The target is the CheW protein from Fusibacter, or possibly one domain of it; in bacterial chemotaxis, CheW links chemoreceptors to the kinase CheA. Every structure and outcome below is computed, not measured, so experiments could show different effects.

Target sequence: MRNRHVDDVGEIKNMPKEIIKYLTFQVDKEVYGFDINFIVDINRIQEITLVPQQDAYVKGVINLRGQIIPVIEIRARFGKSVRAYDDRTCIIVMNFEEYTVGVIVDTVLEVVSVEKDQITSQKNFDKKSRFVQGITKSNDYMITLMDIEKLLFE

The first template is a 65-residue minibinder.

Starting design: MPPRSDRAERFYERVRRRAREDAGIDAERFPPPSPEEIREWREEFLRHAPDFESPEAVREYLRRR

Three binder helices cover a largely hydrophobic face with charged residues at its edges. On helix 1, R4 forms a salt bridge with the target's E149, A8 and Y12 sit against its Y99, and F11 fills a pocket lined by V58, P70, I72 and F153. The loop that follows places I25, F30 and P33 over the target's T49, Q67, I68 and I69. On helix 2, I38, W41 and F45 cover a patch around the target's V40, while R42 hydrogen-bonds to N37 and to nearby backbone. F52, in the next loop, reaches the target's I42 and V111. Helix 3 adds V58, Y61 and L62, and the terminal R65 pairs with the target's D41.

## Mutant 1: A23L, F45S, S54G, R65H

With A23L, F45S, S54G and R65H together, the modelled interaction gets much weaker, and the template stays. F45 packs on the target's I36, I39, V40, D41 and I42; S45 only hydrogen-bonds to D41 and the V40 backbone. H65 loses the salt bridge to D41, whereas L23 gains packing on T49. G54 still makes only marginal contact. Exchanging a large aromatic ring for a small polar group probably hurts, but the mutations are not separated.

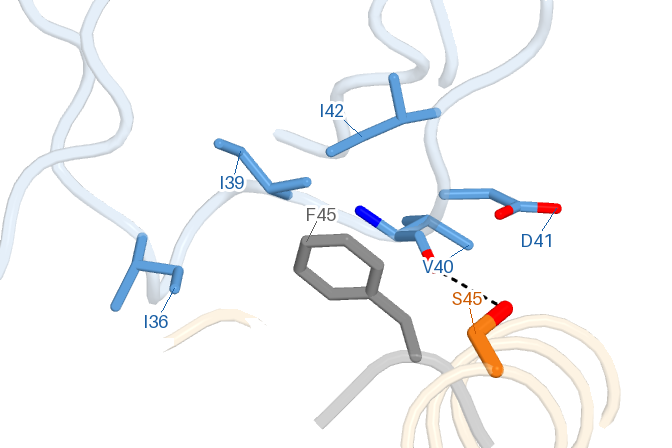
F45S, with the target's I36, I39, V40, D41 and I42; the old side chain is gray, the new one orange and the target residues blue. The close-ups each come from a single predicted structure, whose polar contacts are dashed; the discussion ignores those that don't recur across predictions.

## Mutant 2: S5D, A8M, R14N, P33T

This mutant carries S5D, A8M, R14N and P33T, and it ranks lower than the template, which is kept. M8 keeps A8's contacts with the target's Y99 and F153 and adds F96. Elsewhere contacts thin out: N14 replaces a salt bridge to D55 with a hydrogen bond to Q53, T33 keeps T100 but drops Q67 and I69, and D5 has no steady partner. One plausible factor is D5's negative charge in a region where the target has E97 and E149.

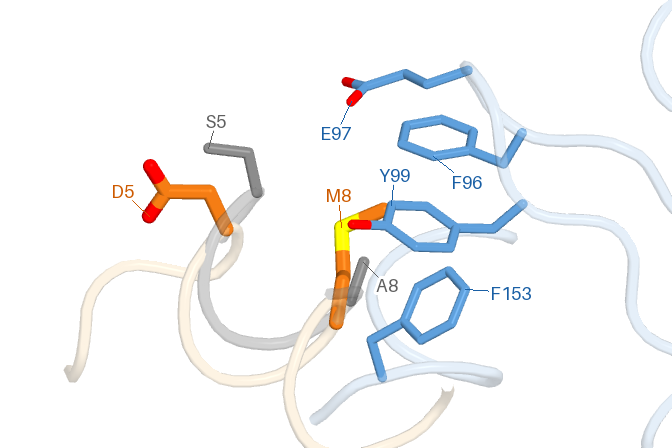
A8M and S5D, with the target's F96, E97, Y99 and F153.

## Mutant 3: P3G

The single mutation P3G leaves the modelled interaction essentially unchanged, and the template is retained. Position 3 lies at the start of the binder, and neither proline nor glycine there has a steady contact with the target. Nearby, S5 picks up a hydrogen bond to the target's E97, with no visible benefit to the ranking. The likely reason for the flat result is that this side chain is simply not part of the interface.

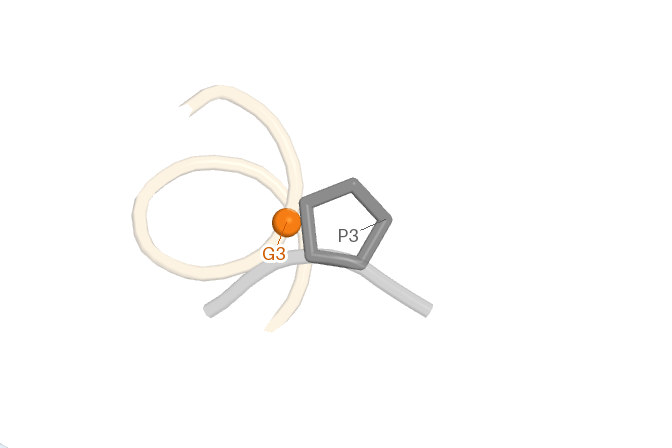
P3G, with no target residue close enough to be drawn.

## Mutant 4: R7Y, R29K, L46H, L62F

R7Y, R29K, L46H and L62F are combined here, and the modelled interaction gets weaker; none is carried forward. Several new contacts look favorable: Y7 packs on the target's F153 and E154, F62 adds C90 to the I42, N43 and R44 contacts of L62, and H46 hydrogen-bonds to the backbone of I36 and I39 while still packing on I36. K29 stays marginal. Against this, I38 loses V40 and R42 loses a backbone hydrogen bond at I39. The contacts do not clearly explain the drop.

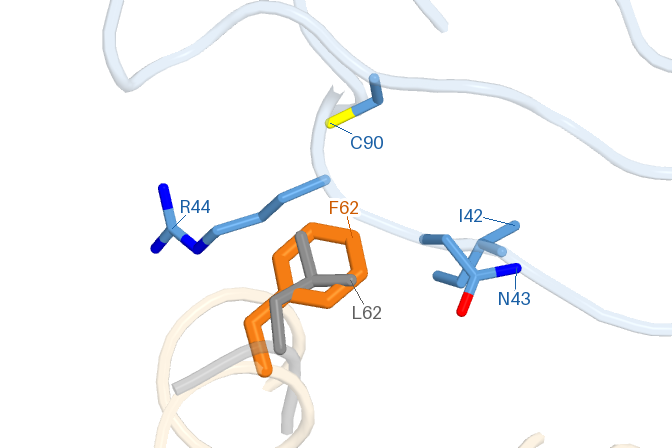
L62F, with the target's I42, N43, R44 and C90.

## Mutant 5: E9L, I38S, R42Y, F45W

Bringing in E9L, I38S, R42Y and F45W gives a mutant that ranks lower, so the template stands. L9 still packs on the target's Y99, and W45 keeps most of F45's surroundings, trading I36 for L23. The losses are at the neighbors: S38 has only slight contact with V40, N95 and T100, and Y42 gives up R42's hydrogen bonds to the backbone of I36, N37 and I39. Less hydrophobic cover from S38 may contribute, though no single mutation can be blamed.

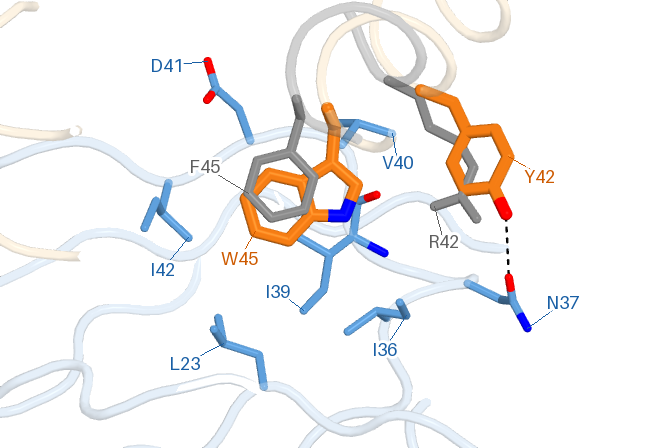
F45W and R42Y, with the target's L23, I36, N37, I39, V40, D41 and I42.

## Mutant 6: F52N

F52N, made alone, weakens the modelled interaction, and the template remains in place. In the loop between helices 2 and 3, F52 packs on the target's I42 and V111 and shares a backbone-to-backbone hydrogen bond with V111. N52 keeps none of this. P55 also loses its packing on L109, while E53 gains a hydrogen bond to S113. A polar side chain is probably a poor substitute for an aromatic one beside I42 and V111.

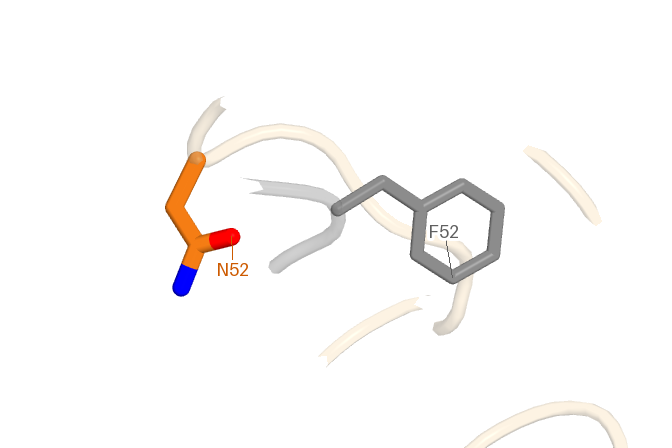
F52N, with the old binder laid onto the new pose and no target residue close enough to be drawn.

## Mutant 7: R42K, F45S, S54A, R65M

The set R42K, F45S, S54A and R65M ranks far lower, and the template is unchanged. The model does not settle on a dependable placement for this mutant, so its new contacts cannot be read. What is at stake is clear from the template: R42's hydrogen bonds around the target's N37, F45's broad packing near V40, and R65's salt bridge to D41. M65 cannot keep that charge pairing, which may be part of the loss.

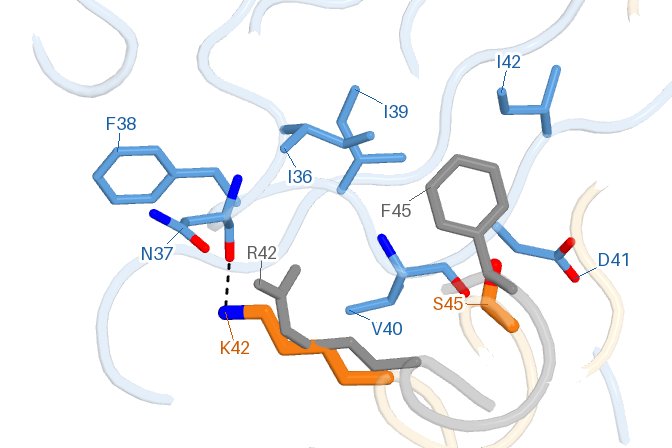
R42K and F45S, with the target's I36, N37, F38, I39, V40, D41 and I42.

## Mutant 8: P3G, E9R, A27L, S34T

P3G returns, now with E9R, A27L and S34T, and the modelled interaction gets stronger; all four mutations enter the new template. Only position 9 touches the target steadily, and R9 packs on Y99 just as E9 does. Positions 3, 27 and 34 have no steady contact before or after. P3G alone changes nothing, so the gain probably involves the other three. Replacing a negative charge with a positive one near the target's E97 and E98 may help, but the contacts do not prove it.

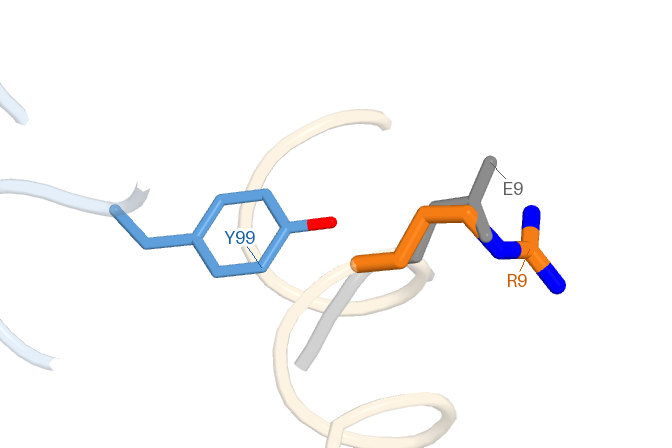
E9R, with the target's Y99.

## Mutant 9: R18A

R18A on its own ranks level with the new template, which is kept. On helix 1, R18 packs on the target's V51 and Q53; A18 retains V51 and gives up Q53. Trimming this long, charged side chain costs little in the prediction, perhaps because the V51 contact it leaves behind needs only a small group.

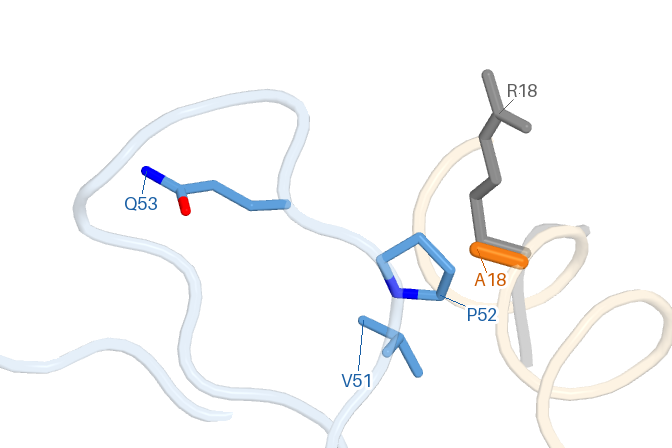
R18A, with the target's V51, P52 and Q53.

## Mutant 10: A8I, R9W, P31Y, P32T

With A8I, R9W, P31Y and P32T, the mutant ranks lower and the template holds. I8 and W9 keep their predecessors' packing on the target's Y99, and I8 also keeps F153. Y31 now packs on G66, and T32 remains marginal. The losses come from residues that are not mutated: Y12 leaves V101, V15 leaves V58, and R16 loses its hydrogen bond to the I68 backbone. Bulkier side chains at 8 and 9 may shift helix 1 slightly, though the mutations cannot be told apart.

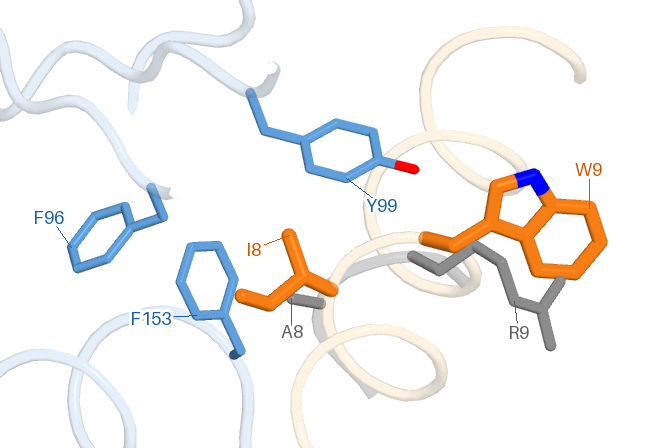
A8I and R9W, with the target's F96, Y99 and F153.

## Mutant 11: F11H, P31D, P33T, E53V

F11H, P31D, P33T and E53V together make the modelled interaction much weaker, so nothing is adopted. No dependable pose emerges, and only the template's contacts can be described. There, F11 packs on the target's V58, P70 and F153, and P33 on Q67 and I69, while P31 and E53 touch it lightly. Histidine is more polar than phenylalanine and probably suits that greasy pocket less well, but F11H is not tested alone.

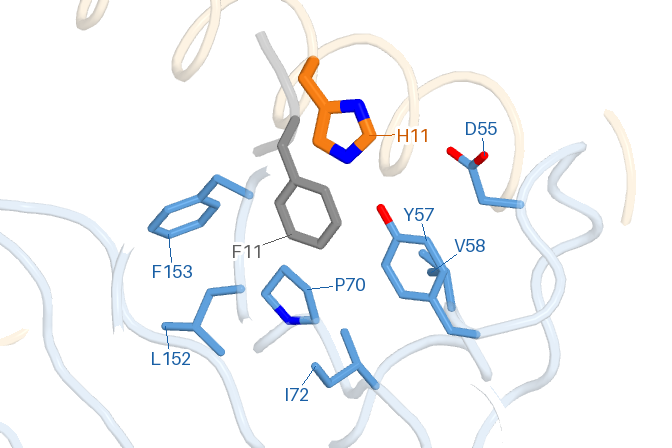
F11H, laid onto the earlier design's pose, with the target's D55, Y57, V58, P70, I72, L152 and F153.

## Mutant 12: A8R, E37Q, R42E, F45H

This combination of A8R, E37Q, R42E and F45H ranks far lower, leaving the template as it was. R8 gains salt bridges to the target's E97 and E149, and Q37 keeps the hydrogen bond to Q67. On helix 2, however, E42 loses every hydrogen bond R42 makes around I36, N37 and I39, and H45 no longer reaches D41 or I42. The new charge pairs evidently do not offset the rest; reversing the charge at 42 is one likely cost.

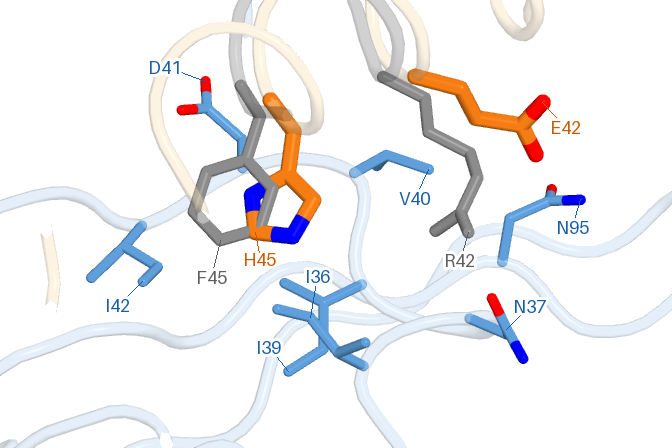
F45H and R42E, with the target's I36, N37, I39, V40, D41, I42 and N95.

## Mutant 13: R16Y

The lone mutation R16Y makes the modelled interaction stronger, and it joins the template. On helix 1, the R16 side chain hydrogen-bonds to the backbone of the target's I68. Y16 keeps that bond and also packs on I68 and P70. L27 and P31 gain contacts with I68 as well, although R14 loses its salt bridge to D55. An aromatic ring that can still hydrogen-bond likely suits this mixed spot better than a charged chain.

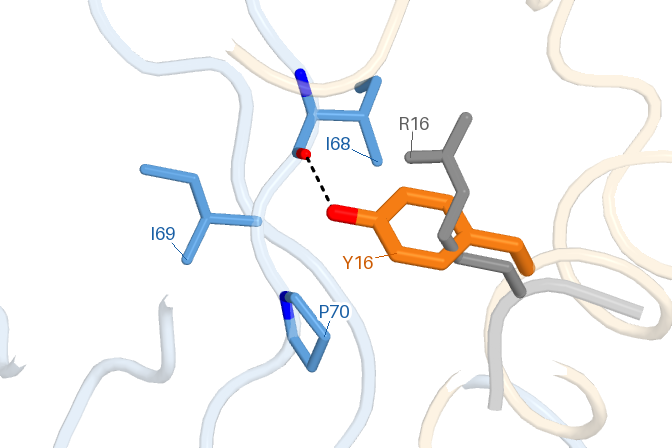
R16Y, with the target's I68, I69 and P70.

## Mutant 14: R7Y, Y16M, D22L, F45V

R7Y, Y16M, D22L and F45V leave the ranking about where it was, so the template is not replaced. Y7 still packs on the target's E154. M16 keeps I68 and P70 but not the hydrogen bond, L22 adds Q53 to P52, and V45 holds I36, V40 and D41 while losing I39 and I42. Valine is smaller than phenylalanine but still hydrophobic, which may limit the cost, though gains and losses could also be cancelling out.

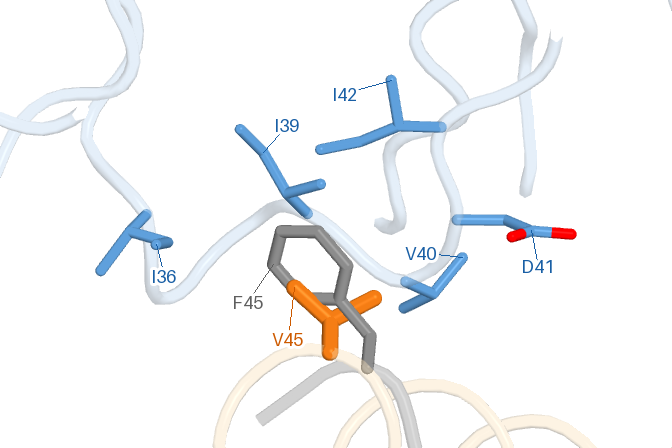
F45V, with the target's I36, I39, V40, D41 and I42.

## Mutant 15: I38T

I38T, made singly, produces no real change in the modelled interaction, and the template carries on. I38 on helix 2 packs on the target's V40, N95 and T100; T38 keeps only T100. R18, far from the mutation in sequence, gains contact with Q53. Threonine is close to isoleucine in shape though more polar, which may be why the prediction tolerates it.

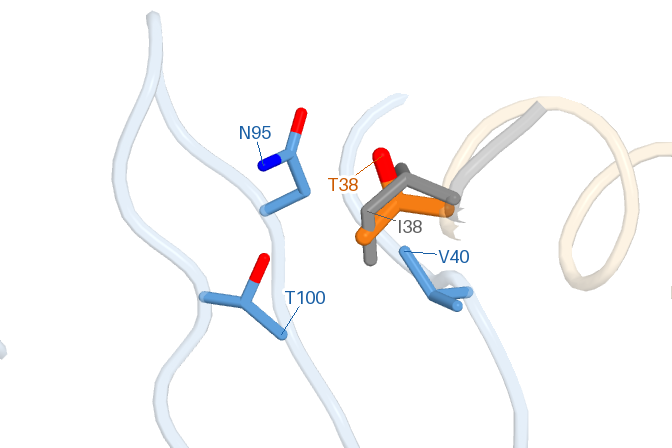
I38T, with the target's V40, N95 and T100.

## Mutant 16: L62V

L62V, another single mutation, ranks on a par with the template and is not adopted. On helix 3, L62 packs on the target's I42, N43 and R44, and its backbone hydrogen-bonds to R44. V62 keeps the packing and adds C90, but that backbone bond disappears, and F52 and Y61 both lose I42. One hydrophobic side chain replaces another here, so a small effect is unsurprising.

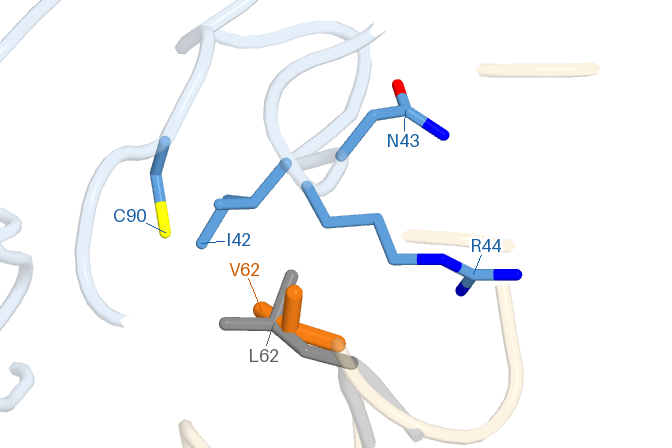
L62V, with the target's I42, N43, R44 and C90.

## Final design

The highest-ranked design overall is the template formed at mutant 13: the starting design plus P3G, E9R, A27L, S34T and R16Y. Its modelled interaction is stronger than that of the starting design.

Final design: MPGRSDRARRFYERVYRRAREDAGIDLERFPPPTPEEIREWREEFLRHAPDFESPEAVREYLRRR

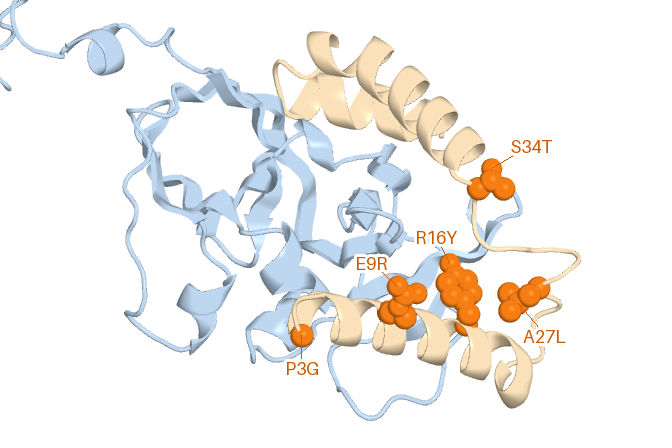
The whole final complex, with the target in pale blue, the binder in pale orange and the side chains that differ from the start as orange spheres.

## What this target wants from a binder

The predictions favor a hydrophobic core with polar anchors around it. The clearest evidence comes from single mutations. Position 52 wants an aromatic side chain against the target's I42 and V111, and asparagine there is best avoided. Position 16 favors tyrosine, which combines packing on I68 and P70 with a hydrogen bond.

Other lessons rest on combined mutations and stay tentative. Position 45 seems to need a hydrophobic side chain near V40: serine and histidine appear only in mutants that fall far, while valine appears in one that holds level. Arginine looks best at 42, since lysine, glutamate and tyrosine all occur in weaker mutants. F11 in its pocket, and R65 opposite D41, also seem worth keeping. At position 8, alanine is the safe choice, as larger replacements come only with lower ranks, even when they add contacts. Arginine at 9 is part of a favorable set.

Some positions are forgiving: 3 tolerates glycine, 18 alanine, 38 threonine and 62 valine. The general caution is to avoid putting small or polar groups where the binder covers the target's greasy surface, and not to expect an added salt bridge to make up for lost packing.